# Nanobody variants against a DNA packaging protein

Target, a DNA packaging protein: MLTLELEEVKNRLRVDHDFDDDEILGLIQASEQEIQGAVSGYGKANTFYKGNALYNLAVINQVGHHYENRSITSQFAKHNVAPSSLALIQSLRGAYALWKSEGSNIE

Starting nanobody, numbered sequentially along the chain: QVQLQESGGGLVQAGGSLRLSCAASGSSSIFVTMGWYRQAPGKEREFVAAITNLGFPMYRDSVKGRFTISRDNAKNTVYLQMNSLKPEDTAVYYCAASQEERDEMVVYWGQGTQVTVSS

Predicted structure:
Amino acid sequence: MLTLELEEVKNRLRVDHDFDDDEILGLIQASEQEIQGAVSGYGKANTFYKGNALYNLAVINQVGHHYENRSITSQFAKHNVAPSSLALIQSLRGAYALWKSEGSNIE
Amino acid sequence: QVQLQESGGGLVQAGGSLRLSCAASGSSSIFVTMGWYRQAPGKEREFVAAITNLGFPMYRDSVKGRFTISRDNAKNTVYLQMNSLKPEDTAVYYCAASQEERDEMVVYWGQGTQVTVSS
Repeated sequence: MLTLELEEVKNRLRVDHDFDDDEILGLIQASEQEIQGAVSGYGKANTFYKGNALYNLAVINQVGHHYENRSITSQFAKHNVAPSSLALIQSLRGAYALWKSEGSNIE
Repeated sequence: QVQLQESGGGLVQAGGSLRLSCAASGSSSIFVTMGWYRQAPGKEREFVAAITNLGFPMYRDSVKGRFTISRDNAKNTVYLQMNSLKPEDTAVYYCAASQEERDEMVVYWGQGTQVTVSS
């Protein structure tokens, strides 16, 4: 499920035309899968991601990374996680660990 | 050895305020996320608030706007400012912190501090 709208992402990336809309939509979907896969696994924690500002920032960063590096010759790995996204992913992993502990017994 | 020590709990009248603190020791690394859970008698432990190492806060809906979480990374300490307290906020409040160990996120827990809100 996409949590970001195309126009919000375009504004963040400063894209003022519609030529790349289909590509950007595909990148949003791919980036959400990449971030969720690194944190919880795709599709496993939808309520954690809904309205999550850190997650939204991580997805936007990753879309921007792929969009600016969409030529394979300018990047050695087509789906590499951007350096700025790694810190966001680590923070999300920490937040997810606490979030999923809800209802756990106290040690 | 990681230890979490809560402080700042106590008895307060409804509408009052308390500030909880939780200091972490025994780790050479900054915690990724620190936060608070609470457990009232006869109920399951529930999430209250958390804040990541990047300063992104998260709140349980029922405390949004009344509670504010913050942290001091240099001191490995997390704070919970609790305003407009209600009797239903009465619980033992537990500090929690996550840290990466051997490629896994490990969660550590404090011993708890009692918050009692009287009508």

All structures and outcomes below are a model's predictions, plausible but untested by experiment.

## Trial 1: Ala50→Leu

Ala50, in the binder's CDR2, only grazes target Leu98. With leucine here the design ranks higher and becomes the parent sequence. Leu50 rests against target Ala95 and Leu98, probably filling hydrophobic space that a methyl group leaves open. Nearby, binder Thr52 gains a hydrogen bond to target Ser91.

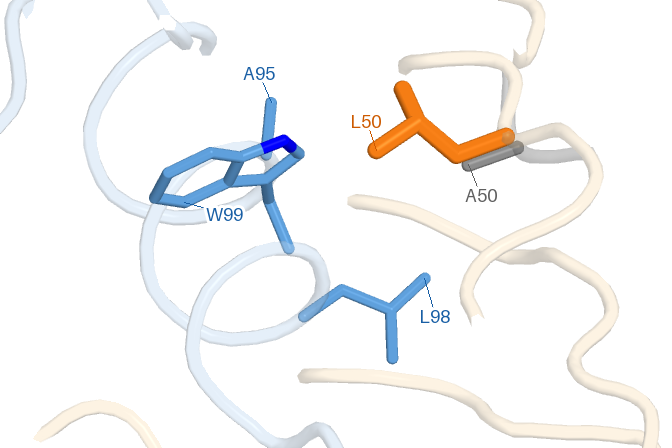
Ala50→Leu, with the old side chain in gray, the new one in orange, and target Ala95, Leu98 and Trp99 in blue. Only one of the repeated predictions is pictured each time, with dashes for its possible hydrogen bonds; the text follows the consensus of the predictions, so the two can differ.

## Trial 2: Leu50→Gly

Glycine removes the binder side chain that meets target Ala95 and Leu98. The variant ranks far lower, and the parent sequence stands. No reliable pose emerges, but lost packing and a looser backbone are plausible causes.

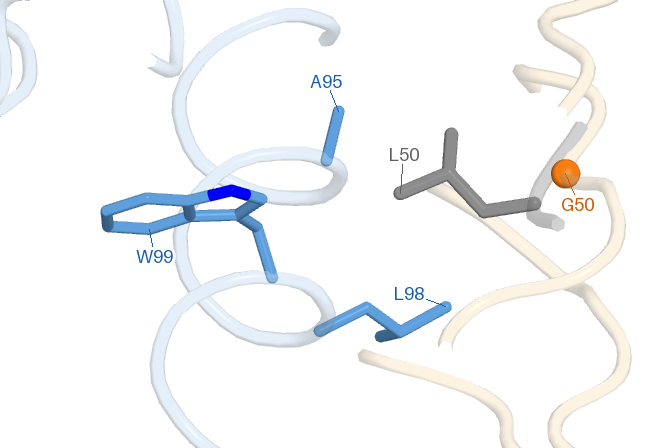
Leu50→Gly beside target Ala95, Leu98 and Trp99.

## Trial 3: Leu50→Phe

An aromatic ring replaces the same leucine against target Ala95 and Leu98. This is predicted to be harmful, so leucine stays. Phe50 retains only the Ala95 contact, and binder Met58 leaves target Phe48, suggesting that shape matters as well as hydrophobicity.

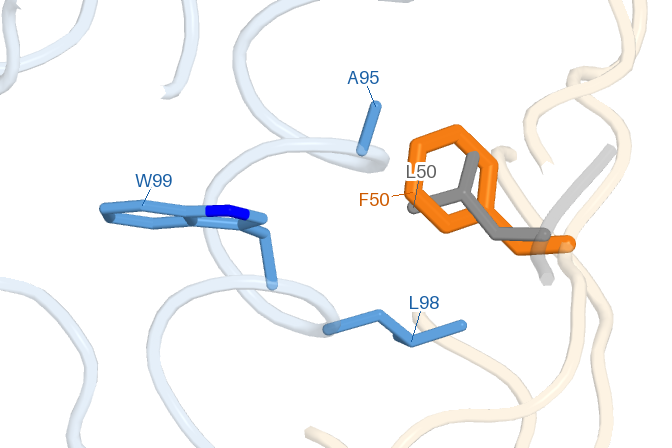
Leu50→Phe with target Ala95, Leu98 and Trp99.

## Trial 4: Thr33→Gln

In CDR1, Thr33 touches target Gly94, Ala95 and Leu98 and hydrogen-bonds to the Ala95 backbone. Glutamine ranks far lower and is dropped. The variant cannot be placed with confidence; a longer side chain may not fit so close to the target helix.

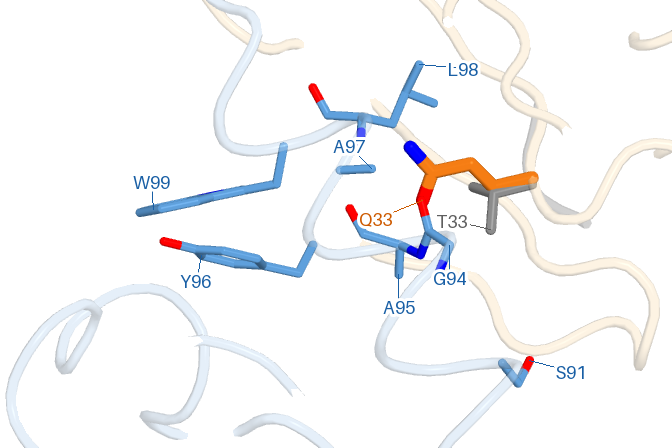
Thr33→Gln laid onto the parent's pose, near target Gly94, Ala95 and Leu98.

## Trial 5: Gly35→Val/Val107→Phe

Gly35 in CDR1 brushes target Leu98, while Val107 in CDR3 lies against target Ala97 and Leu98. Enlarging both is predicted to be very harmful, and neither change is kept. Crowding is possible, but the pose is uncertain and this trial cannot separate the mutations.

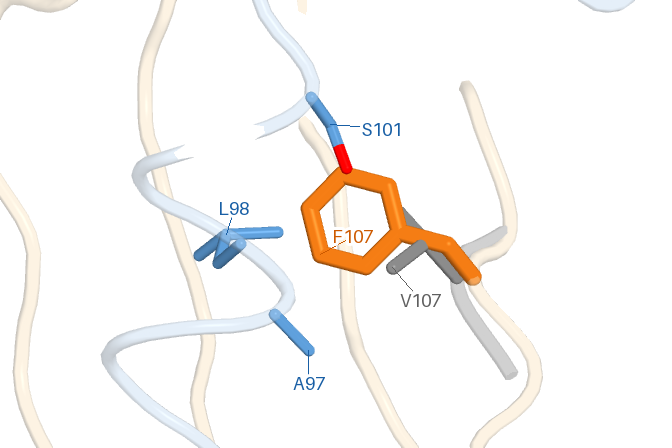
Val107→Phe laid onto the parent's pose, near target Ala97, Leu98 and Ser101.

## Trial 6: Leu54→Tyr

The binder's Leu54, in CDR2, sits against target Leu88 and Ser91. Tyrosine ranks lower, leaving the parent sequence unchanged. Without a dependable pose, a poor fit for the larger, more polar ring is only a guess.

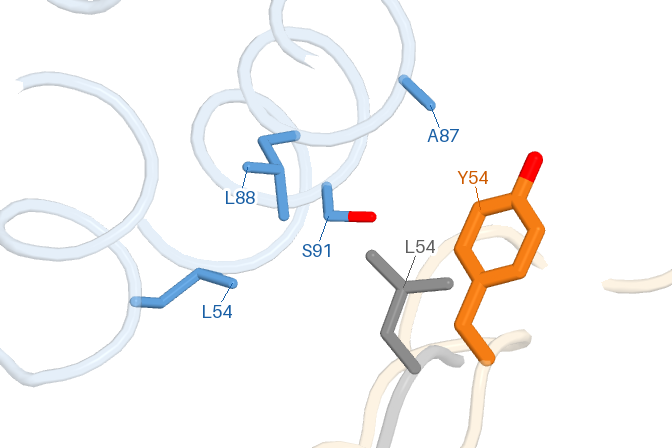
Binder Leu54→Tyr among target Leu54, Ala87, Leu88 and Ser91.

## Trial 7: Val32→Leu

Val32 in CDR1 contacts target Gly94. The leucine variant ranks far higher and becomes the parent sequence. Leu32 reaches target Gln90 as well as Gly94, one helical turn apart, and binder Tyr37 gains contact with target Leu98. Glycine leaves a shallow hollow on a helix, which the longer aliphatic side chain may cover better.

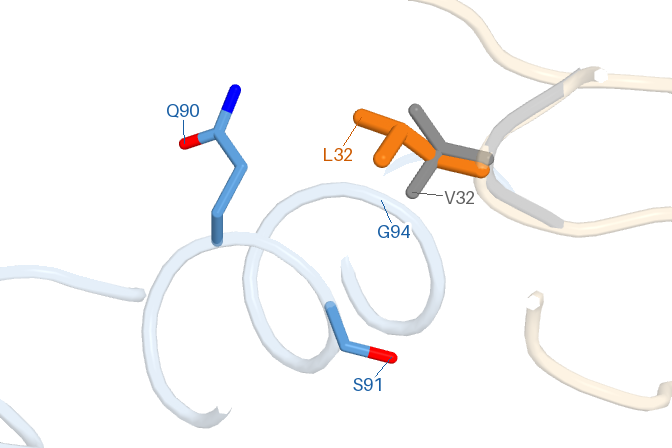
Val32→Leu beside target Gln90, Ser91 and Gly94.

## Trial 8: Leu32→Asp/Leu50→Ala

Binder Leu32 spans target Gln90 and Gly94, and binder Leu50 now meets target Ala95, Leu98 and Trp99. The double mutant ranks far lower and is set aside. It has no convincing pose, perhaps because two hydrophobic contact points are weakened together.

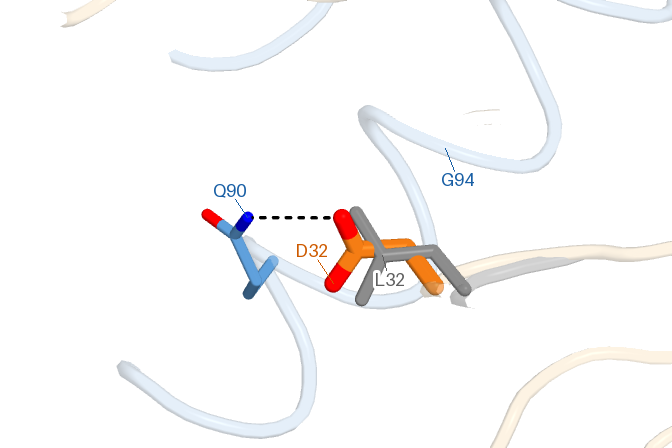
Leu32→Asp with target Gln90 and Gly94.

## Trial 9: Leu50→Ala/Glu100→Asp

Binder Leu50, against target Ala95, Leu98 and Trp99, is shortened together with Glu100 in CDR3, which hydrogen-bonds to target Gln90 and forms a salt bridge with target Arg93. The pair is predicted to be harmless, ranking about level, but is not carried forward.

Ala50 only skims Leu98, and Asp100 keeps the hydrogen bond without the salt bridge. Binder Phe47 and Met58 pick up contacts with target Leu98 and Ala95, respectively, which may compensate for the missing leucine.

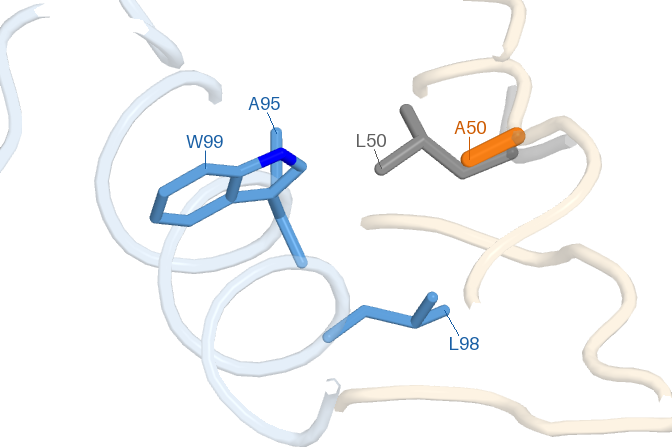
Leu50→Ala beside target Ala95, Leu98 and Trp99.

## Trial 10: Met58→Ile/Met105→Gln

Met58 in CDR2 touches target Phe48, and Met105 in CDR3 lies along target Arg93, Gly94 and Ala97. Together the mutations rank far lower, so both methionines stay. Gln105 keeps the same partners, but Ile58 hardly reaches target Phe48 and Asn52, and binder Leu32 loses its packing. Shorter reach at 58 or greater polarity at 105 could be responsible.

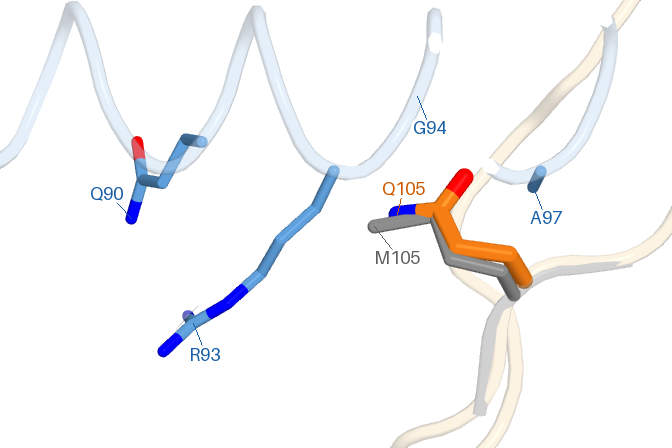
Met105→Gln with target Gln90, Arg93, Gly94 and Ala97.

## Trial 11: Leu32→His

Histidine replaces the binder leucine covering target Gln90 and Gly94. It is predicted to be very harmful and is discarded. His32 contacts only Gln90, so its flat, polar ring seems a poor match for the surface at Gly94.

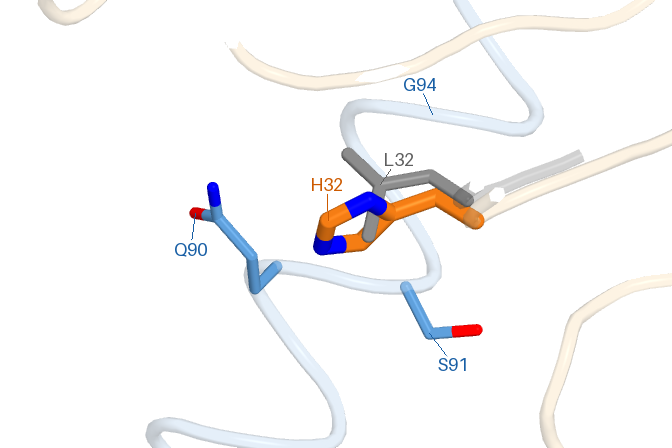
Leu32→His near target Gln90, Ser91 and Gly94.

## Trial 12: Leu50→Ile/Val107→Phe

Binder Leu50 meets target Ala95, Leu98 and Trp99, while binder Val107 touches target Ala97. This combination ranks far lower and is not kept. Ile50 loses Trp99, whereas Phe107 extends from Ala97 to target Leu98, Ser101 and Ile106. Binder Tyr37, Phe47 and Ser98 also lose contacts, suggesting that the altered branching, the added ring or both disturb the surrounding fit.

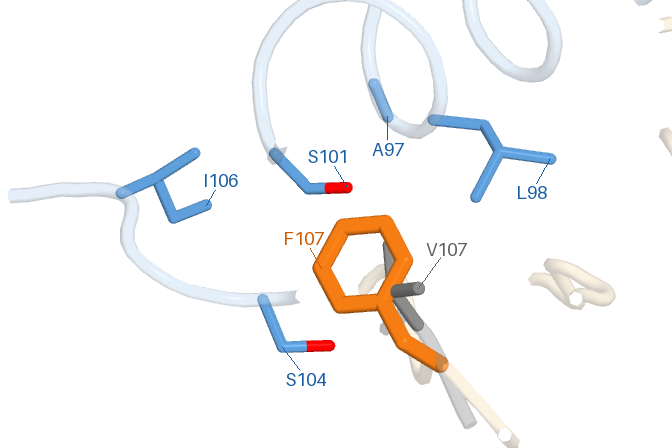
Val107→Phe among target Ala97, Leu98, Ser101, Ser104 and Ile106.

## Trial 13: Leu32→Asp/Phe56→Tyr

Binder Leu32 covers target Gln90 and Gly94, and Phe56 in CDR2 leans on target Ala53 and Leu54. The variant ranks lower than the parent sequence, which is retained. Asp32 trades packing for a hydrogen bond to Gln90, and Tyr56 loses Ala53. Either loss of nonpolar contact could contribute.

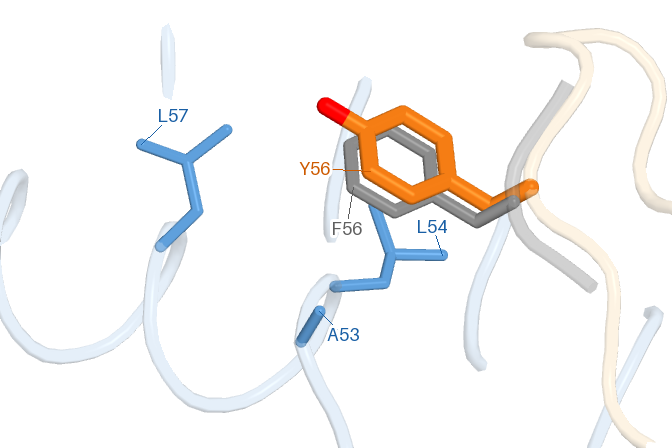
Phe56→Tyr beside target Ala53, Leu54 and Leu57.

## Trial 14: Thr33→Val

Binder Thr33 touches target Ala95 and Leu98 and hydrogen-bonds to the Ala95 backbone; valine swaps its hydroxyl for a methyl. The swap is predicted to be very harmful, and threonine stays. Val33 contacts target Gly94 and Leu98 without that bond, while binder Tyr37 loses hydrogen bonds to the backbone of target Leu98 and Trp99. A methyl in this close, polar spot may push the helix out of position.

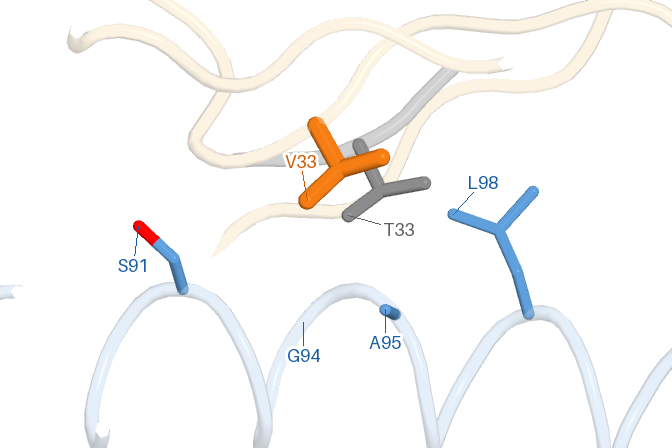
Thr33→Val with target Ser91, Gly94, Ala95 and Leu98.

## Trial 15: Gly35→Val

Binder Gly35, just within reach of target Leu98, now changes alone. Valine ranks far lower and is dropped. No trustworthy pose results, though there may simply be no room for a branched side chain. This mutation could by itself account for trial 5.

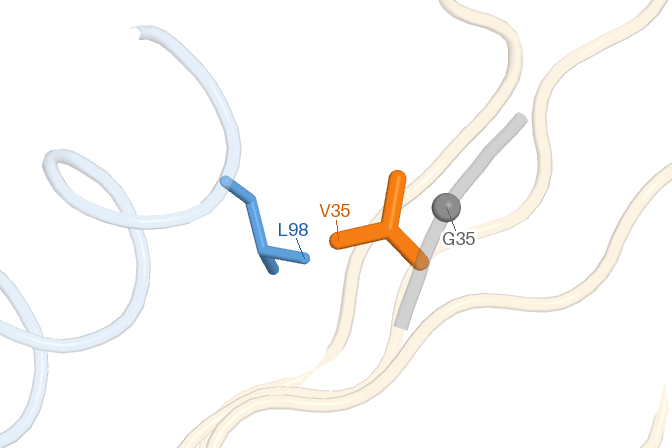
Gly35→Val next to target Leu98.

## Trial 16: Leu32→Asp

Aspartate replaces binder Leu32 against target Gln90 and Gly94, this time as the sole mutation. The design ranks lower, so leucine remains. Asp32 scarcely meets either residue, consistent with a short, charged group covering this surface poorly. The steeper fall in trial 8 suggests that losing Leu50 adds a cost there.

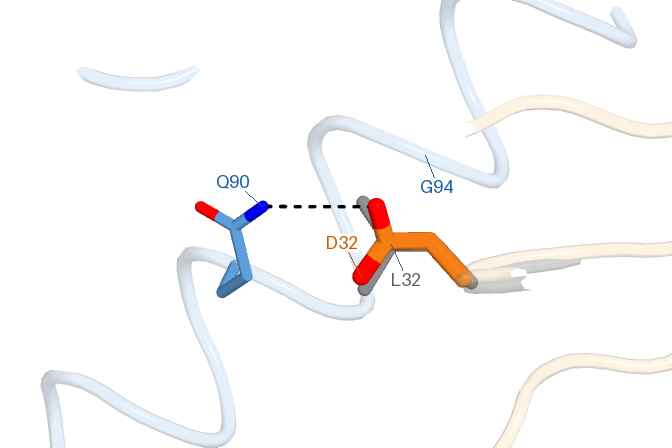
Leu32→Asp beside target Gln90 and Gly94.

## Trial 17: Asn53→Leu

Asn53 in CDR2 hydrogen-bonds to target Ser91. Leucine is predicted to be very harmful and is not adopted. The pose is unresolved, but leucine is similar in size and its side chain cannot make that bond, which points to a need for polarity.

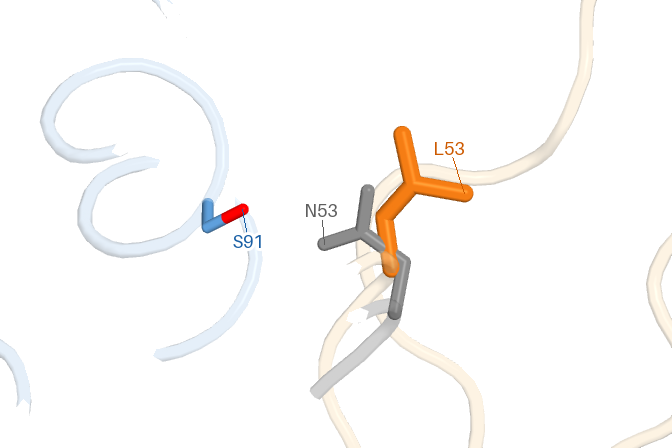
Asn53→Leu next to target Ser91.

## Trial 18: Thr33→Ala/Met105→Tyr

Binder Thr33 contacts target Ala95 and Leu98, with a hydrogen bond to the Ala95 backbone, and binder Met105 runs along target Arg93, Gly94 and Ala97. The double mutant ranks higher and becomes the parent sequence.

Ala33 keeps both packing partners without the hydrogen bond, Tyr105 rests on Arg93 alone, and binder Glu100 loses its salt bridge. Binder Arg45 gains contact with target Gly103. Alanine may suit the tight space, and aromatic rings can lie favorably against arginine, but the contacts do not clearly explain the gain, and neither mutation can be credited alone.

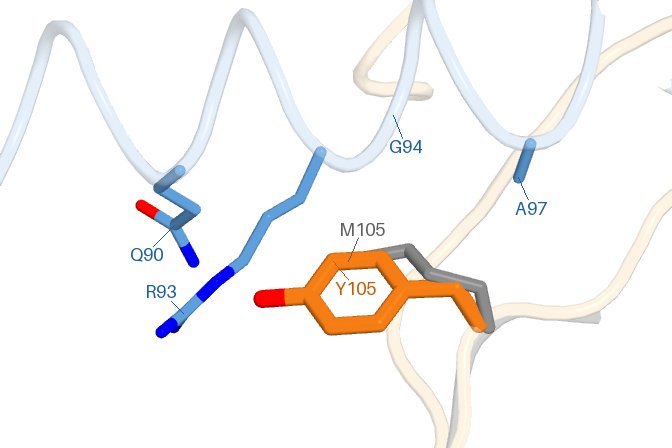
Met105→Tyr with target Gln90, Arg93, Gly94 and Ala97.

## The design with Val32→Leu/Thr33→Ala/Ala50→Leu/Met105→Tyr

The best design of the series ranks far higher than the start, and its interface is predicted with moderate confidence.

Final sequence: QVQLQESGGGLVQAGGSLRLSCAASGSSSIFLAMGWYRQAPGKEREFVALITNLGFPMYRDSVKGRFTISRDNAKNTVYLQMNSLKPEDTAVYYCAASQEERDEYVVYWGQGTQVTVSS

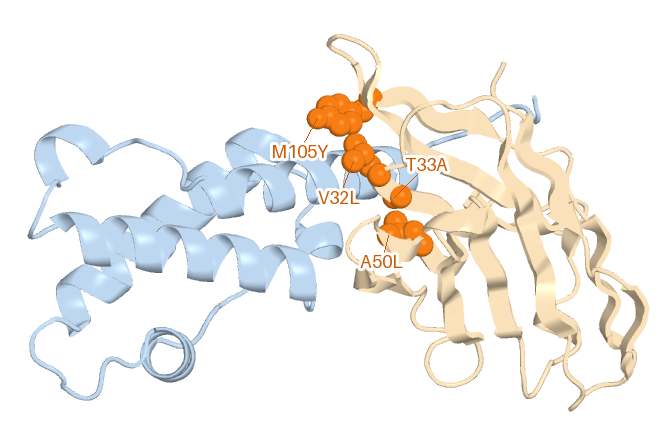
The whole complex, with the target pale blue, the binder pale orange and the side chains that differ from the start as orange spheres.

## What this target wants from a binder

The predictions favor a close fit along the target helix from Leu88 to Trp99. Leucine is preferred at binder position 32, over target Gln90 and Gly94, and at 50, against target Ala95, Leu98 and Trp99, although Ala50 is tolerated alongside Asp100. Small residues suit the binder positions near target Leu98: glycine at 35, and at 33 either threonine or, paired with Tyr105, alanine.

Around this center, binder Thr52 and Asn53 offer hydrogen bonds to target Ser91, while binder Tyr37, Arg45 and Ser98 bond to the target backbone. The binder's Leu54, Phe56 and Met58 supply hydrophobic packing. Its Glu100 hydrogen-bonds to target Gln90, but the salt bridge to target Arg93 appears dispensable.

In the binder, the predictions disfavor aspartate or histidine at 32, glutamine or valine at 33, valine at 35, glycine or phenylalanine at 50, leucine at 53 and tyrosine at 54. Ile50, Tyr56, Ile58, Gln105 and Phe107 appear only in lower-ranking pairs, so their individual effects remain uncertain.